# A nanobody against 5-carboxymethyl-2-hydroxymuconate isomerase

The starting design is a nanobody that sits against a largely helical surface of its target, 5-carboxymethyl-2-hydroxymuconate isomerase from Rhodobacterales. Every structure and every effect on binding described here is predicted by computation, not measured.

Target sequence: MPHAELKYSSDLEIDAAAILAAIEAVILEHDTGAGACKGRAYPADQFRHSHIAVSVALLSKPHRDEAFSRALLADLESRIKAQLRQPCEFSLGLSYSTPFYVTHFHPG

Starting design: EVQLVESGGGLVQPGGSLRLSCAASGFTFSSFVMAWYRQAPGKGRELVAGITVGGTTFYADSVKGRFTISRDNAKNTLYLQMNSLRPEDTAVYYCAALNFRRGGEGSLKHWGQGTLVTVSS

A model of the two together, with the target as the first chain:
Amino acid sequence: MPHAELKYSSDLEIDAAAILAAIEAVILEHDTGAGACKGRAYPADQFRHSHIAVSVALLSKPHRDEAFSRALLADLESRIKAQLRQPCEFSLGLSYSTPFYVTHFHPG
Amino acid sequence: EVQLVESGGGLVQPGGSLRLSCAASGFTFSSFVMAWYRQAPGKGRELVAGITVGGTTFYADSVKGRFTISRDNAKNTLYLQMNSLRPEDTAVYYCAALNFRRGGEGSLKHWGQGTLVTVSS
Repeated sequence: MPHAELKYSSDLEIDAAAILAAIEAVILEHDTGAGACKGRAYPADQFRHSHIAVSVALLSKPHRDEAFSRALLADLESRIKAQLRQPCEFSLGLSYSTPFYVTHFHPG
Repeated sequence: EVQLVESGGGLVQPGGSLRLSCAASGFTFSSFVMAWYRQAPGKGRELVAGITVGGTTFYADSVKGRFTISRDNAKNTLYLQMNSLRPEDTAVYYCAALNFRRGGEGSLKHWGQGTLVTVSS
């Protein structure tokens, strides 16, 4: 499962691929069973305020409790901010799956 | 064998300070997320503060700006500096070692026996 999205104003000069790779690495450092993180980035040509909004989605599991979530958020924030060199509004969110979710490899 | 031993609790007046310590043994201390929890009488155990392997800290809203968590990996010791203490901070404080890396049954919390903090005028 894990998914990551970067939505950012196009005035930010970022290495989106490096940020997505860092997000995946941080998730695996906290939970080796998380698997590959599917990531994508969306620059916005039309925007108000310079910003980056990061969304990370994980499967809900019993061990992914408050302590896990806060520790993961703290490290994600630190690692992502280390790659940002311009002032901007920063948002980062974690979400967890509902019971109504399907995920698997689709073999062509 | 994992052991966590808390110390530094006591009776303190509102506005006062205490520093809690947690001595750890039996595991690779530097590889764990470490946390302080507390349990007030009649309430559930709640997360107070945590510190990641990389040293990034996080706090419950109720203690932000008043409490500081830190770790000394060379001494296998976790600390909680508690300033501007309030009566509602009265609780048994627990050190916890958190291993989330394996998932499922490999994900364990290890607890100390706790140290009592009483904030009373």

Residues are numbered sequentially along each chain, without an antibody numbering scheme.

The binder's second complementarity-determining region, CDR2, lies along a target helix. Binder F58 rests on target R70, A71 and A74, while binder T52 and T56 both hydrogen-bond to target D75. From the binder's framework, L47 meets E66, A67 and R70 on the same helix.

CDR3 covers the neighboring surface. Its F100 lies against target A67 and F68, and its S107 against target H63. Binder R101 uses its backbone to hydrogen-bond with target T32, and binder K109 forms a salt bridge with target D65.

Each mutant alters the binder, and is made from and compared with the best design so far.

## CDR2 and the edge of CDR3

F58Y adds a hydroxyl to the ring that covers target R70, A71 and A74. The mutant ranks far worse than the starting design. The calculation cannot place it reliably on the target, so there are no new contacts to read. One possibility is that the ring's tip has little room for a polar group, which would have to shed water without finding a good partner.

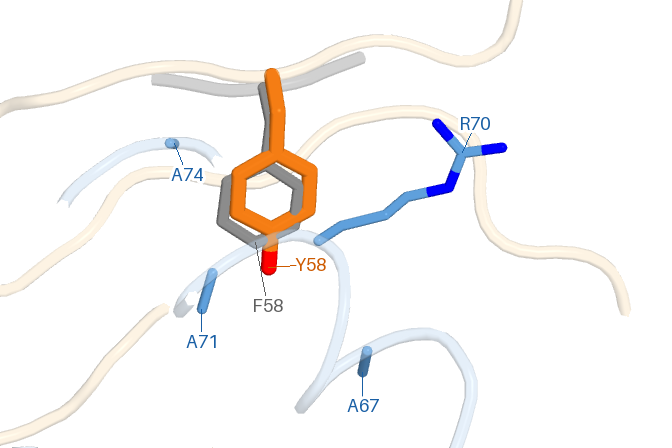
F58Y is shown near target A67, R70, A71 and A74, with the old side chain in gray, the new one in orange and target residues in blue. In every panel, a dashed line is a polar contact in that particular model; some don't hold up in repeat predictions, and the text doesn't count them.

F58Q exchanges the same ring, on the same patch of helix, for a flexible amide. Predicted affinity decreases sharply, and the binder's position is again uncertain. Alanines and the hydrocarbon stem of an arginine make a fairly nonpolar surface, which glutamine probably covers less well than a flat ring does. F58 stays.

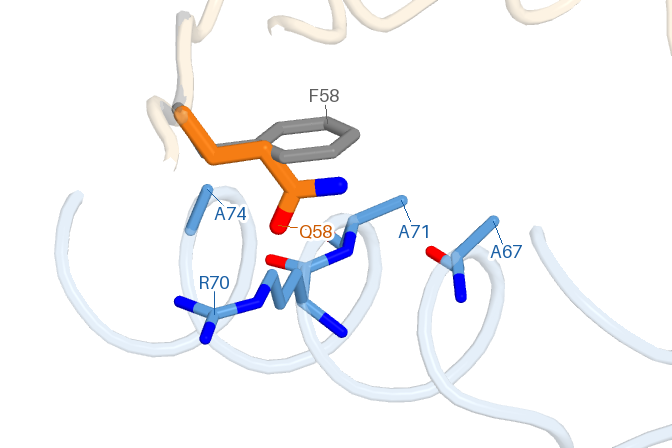
The F58Q mutant is laid onto the earlier design's pose, beside target A67, R70, A71 and A74.

In CDR3, S107R replaces a small residue that touches target H63 with a long, positively charged one. The ranking is essentially unchanged, and serine is kept. The arginine makes no lasting contact with the target, which suggests that it can stay in solvent and that the serine's contact is worth little.

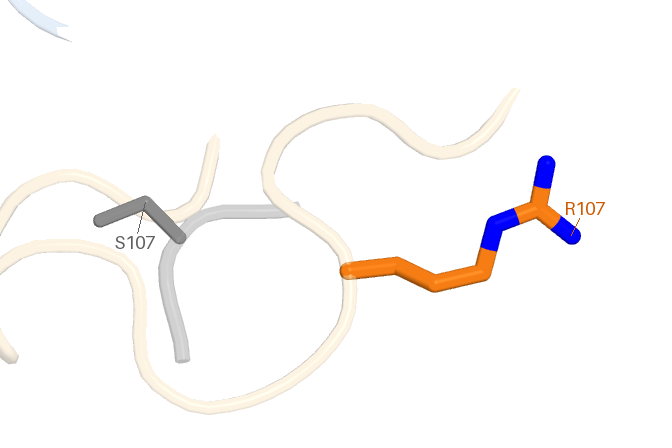
S107R is shown with the old binder laid onto the new pose and no target residue close enough to draw.

T56Y puts a large aromatic side chain where threonine touches target A74 and hydrogen-bonds to D75. The calculation strongly disfavors it and yields no dependable arrangement of the complex. Tyrosine also has a hydroxyl, but carries it much farther from the backbone. It probably cannot reach D75 in the same way, and its ring may crowd the helix.

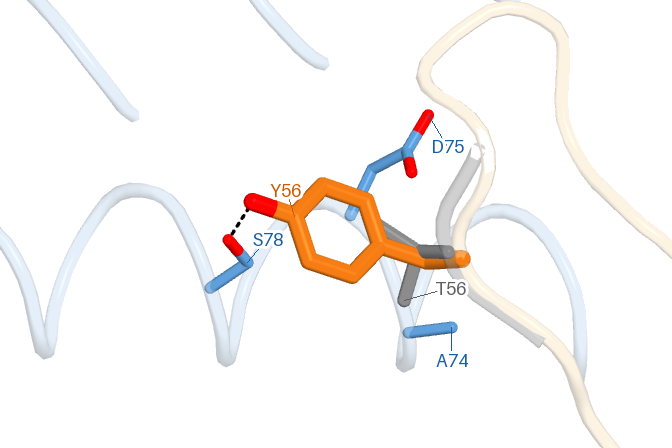
T56Y is shown with target A74, D75 and S78.

T52D introduces a carboxylate at the threonine that lies against target A71 and D75 and hydrogen-bonds to the latter. This mutation is expected to hurt a great deal, and no convincing bound structure emerges. The likely cause is charge: aspartate takes away a hydrogen-bond donor and sets a negative group beside the negative D75. The starting design remains the best so far.

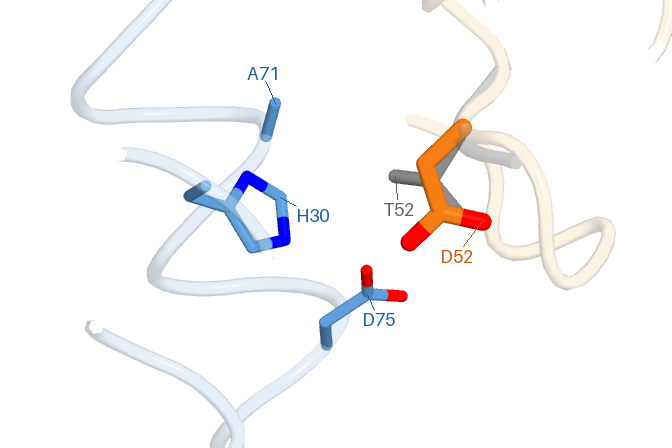
The T52D mutant is laid onto the earlier design's pose, with target H30, A71 and D75.

## Around the alanines of the target helix

V33I, in CDR1, adds one carbon to a valine that only grazes target A71. The mutant ranks better and becomes the best design so far. Isoleucine now sits against A71. An alanine projects very little from its helix, so the extra reach plausibly closes a small gap while keeping the contact nonpolar.

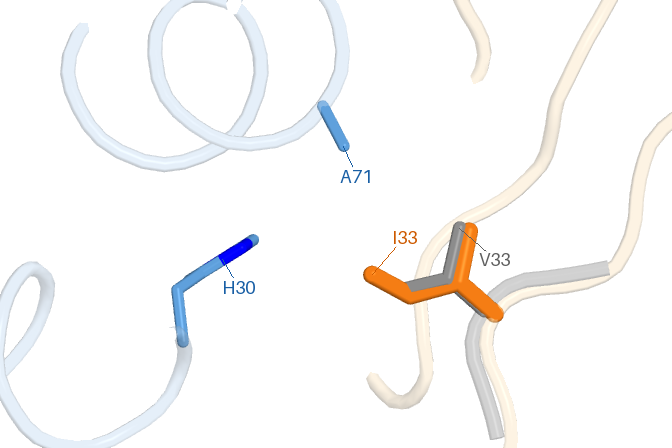
V33I is shown with target H30 and A71.

L98D turns a CDR3 leucine that makes only glancing contact with target A67 into an acid. Predicted affinity falls steeply, and the mutant has no trustworthy placement on the target. So slight a contact does not explain so large a loss. Leucine may help support the shape of CDR3, or a charge may be costly in a partly sheltered spot. L98 is retained.

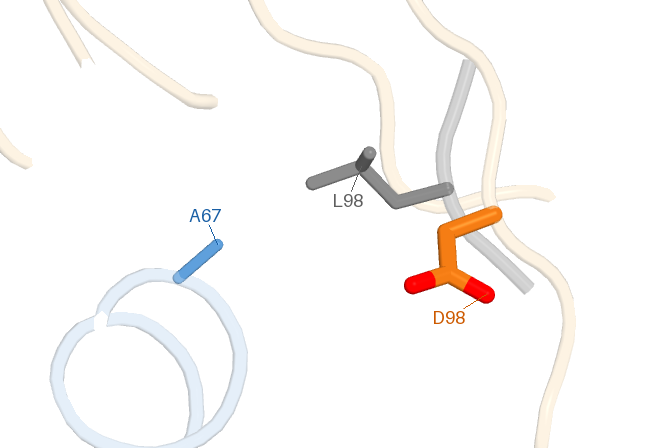
L98D is shown with target A67.

I33T replaces the isoleucine resting on target A71 with a shorter, polar residue. It ranks far worse, so I33 is carried forward. Threonine hardly reaches A71, and elsewhere binder R101 loses both its packing against target E29 and its hydrogen bond to that residue's backbone. Isoleucine, valine and threonine all branch close to the backbone, so their differences here probably come from reach and polarity. The change at R101 hints that position 33 also influences how CDR3 sits.

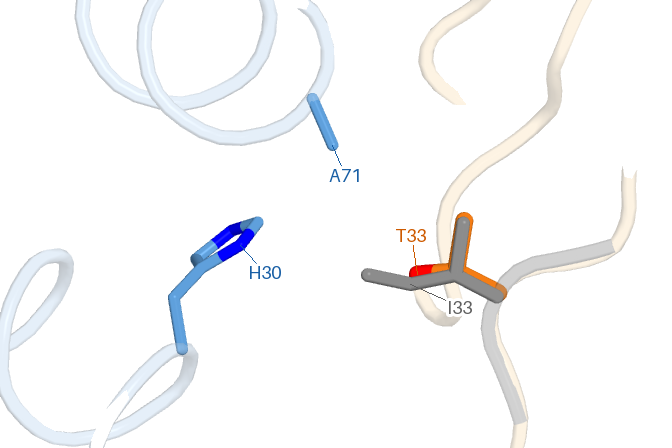
I33T is shown with target H30 and A71.

T56S removes a methyl group from the threonine that contacts target A74 and hydrogen-bonds to D75. Predicted affinity increases, and the best design so far now carries V33I+T56S. Serine keeps those interactions and also packs against D75, although binder R101 no longer packs against target E29. Taken with the tyrosine result, this suggests a tight spot where a small hydroxyl-bearing residue settles most easily against the aspartate.

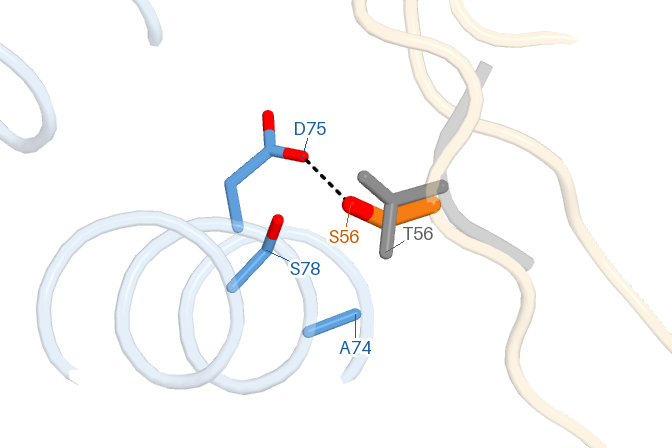
T56S is shown with target A74, D75 and S78.

## The CDR3 loop and the CDR2 strand

F100I substitutes a branched aliphatic side chain for the CDR3 ring that lies on target A67 and F68. The calculation disfavors the change, and F100 stays. Isoleucine contacts target H30 instead. Binder S107 gains contact with target H63, while binder R101 loses its backbone-to-backbone hydrogen bond with target H30 and its packing on T32. Being hydrophobic is apparently not enough here: the ring may both suit F68 and hold the neighboring backbone in position.

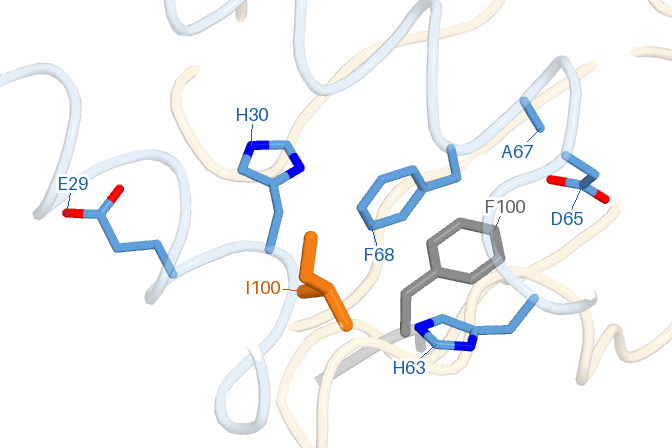
F100I is shown among target E29, H30, H63, D65, A67 and F68.

L108I moves the branch point of a CDR3 side chain that has no persistent contact with the target. The mutant ranks about level with the best design so far and is not adopted. Isoleucine does not engage the target either, so a conservative swap here probably leaves the interface as it was.

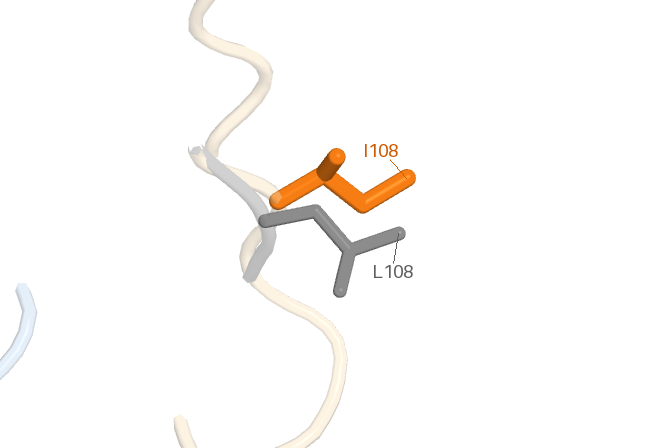
L108I is shown with no target residue near enough to draw.

F58D places a short, acidic side chain where phenylalanine spans target R70, A71 and A74. It is strongly disfavored, and the calculation gives no clear binding position. A salt bridge to R70 might seem possible, but a nearby opposite charge does not guarantee one. Losing the ring and pressing a carboxylate toward the alanines probably costs more than any such attraction returns.

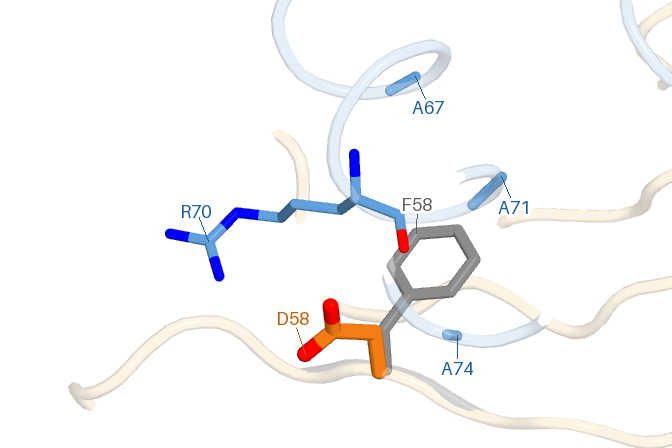
The F58D mutant is laid onto the earlier design's pose, beside target A67, R70, A71 and A74.

R102M removes the positive charge from a CDR3 residue that just brushes target T32. Predicted affinity holds roughly steady, and arginine is kept. Methionine touches T32 just as lightly, suggesting that the interface makes little use of this charge.

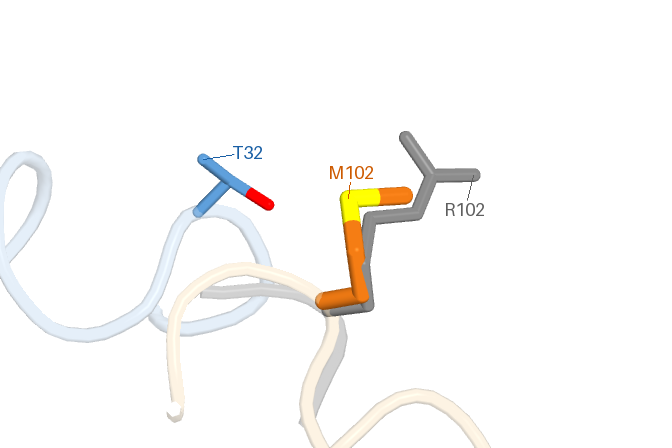
R102M is shown with target T32.

F58V keeps the side chain facing target R70, A71 and A74 nonpolar, but makes it small and branched. The mutant ranks far worse, with no reliable model of how it sits. Since valine brings no polar group, the result points to size and shape: it is probably too short to cover the surface that the ring spans.

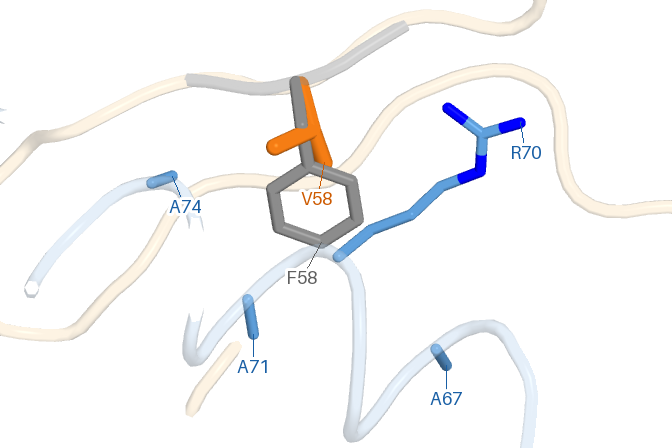
The F58V mutant is laid onto the earlier design's pose, beside target A67, R70, A71 and A74.

F58Y is now made in the V33I+T56S background, again adding a hydroxyl to the ring over target R70, A71 and A74. It is expected to hurt badly here too, and phenylalanine remains. This time there is a usable structure, in which tyrosine touches the same target residues and binder L47 gains contact with R70. These contacts do not account for the loss. A poorly accommodated hydroxyl is still plausible, since touching the same neighbors need not mean fitting them equally well.

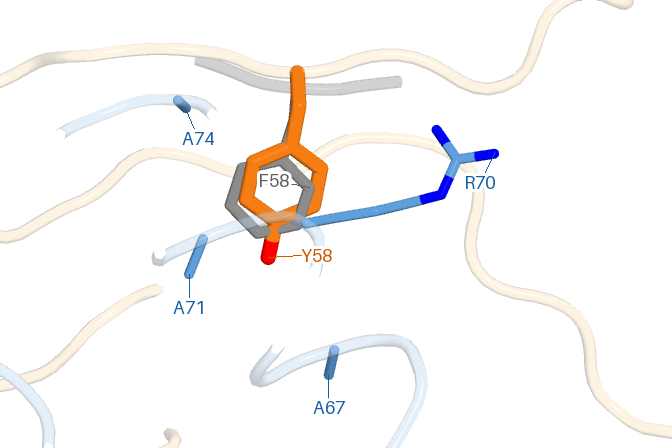
F58Y is shown in the V33I+T56S background with target A67, R70, A71 and A74.

Y59D replaces the adjacent tyrosine, whose backbone hydrogen-bonds to target R70, with aspartate. The calculation has no clear preference, so Y59 stays. Aspartate keeps only a marginal contact with R70, and the hydrogen bond is no longer seen. Neither that bond nor the ring appears essential, though attraction between the new acid and R70 could be offsetting a small loss.

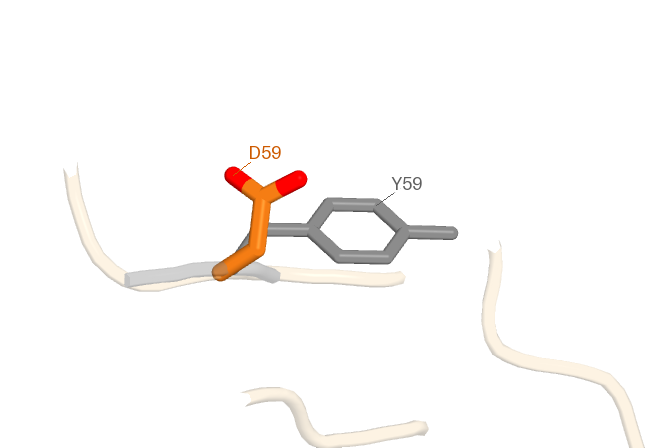
Y59D is shown with no target residue close enough to draw.

## The whole interface

The best design overall carries V33I+T56S and ranks far better than the starting design. Its interface is predicted with confidence.

Final design: EVQLVESGGGLVQPGGSLRLSCAASGFTFSSFIMAWYRQAPGKGRELVAGITVGGSTFYADSVKGRFTISRDNAKNTLYLQMNSLRPEDTAVYYCAALNFRRGGEGSLKHWGQGTLVTVSS

Binder I33, L47, T52, S56, F58 and F100 line the target helix from E66 to D75, and the backbone of binder Y59 hydrogen-bonds to target R70. In CDR3, R101 hydrogen-bonds with target E29, H30 and T32, the G104 backbone bonds to target H63, and K109 keeps its salt bridge with target D65.

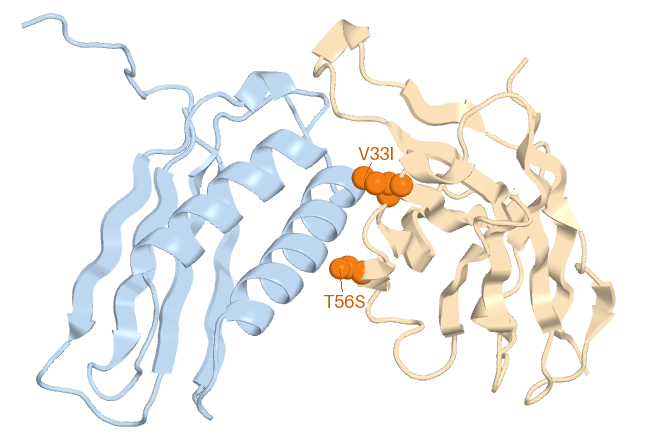
The whole final complex is shown with the target in pale blue, the binder in pale orange and the side chains changed by V33I+T56S as orange spheres.

## What this target wants from a binder

The predictions favor closely fitted nonpolar side chains along the alanine-rich face of the target helix. Binder position 58 calls for phenylalanine over target R70, A71 and A74, with tyrosine, glutamine, aspartate and valine all ranking far worse. At position 33, isoleucine is favored over valine and threonine, probably because it reaches target A71. At position 100, phenylalanine on target A67 and F68 is preferred to isoleucine.

Beside target D75, the predictions favor small hydrogen-bond donors: threonine at binder position 52 and serine at 56. Binder L47, R101 and K109 also make modelled contacts, but they were not varied, so their importance is untested. The mutations tried at binder positions 59, 102, 107 and 108 make little difference, which suggests some freedom there.

The changes the predictions argue against are an acid at binder position 52 or 98, a bulky ring at 56, a short polar residue at 33, and the loss of phenylalanine at 58 or 100.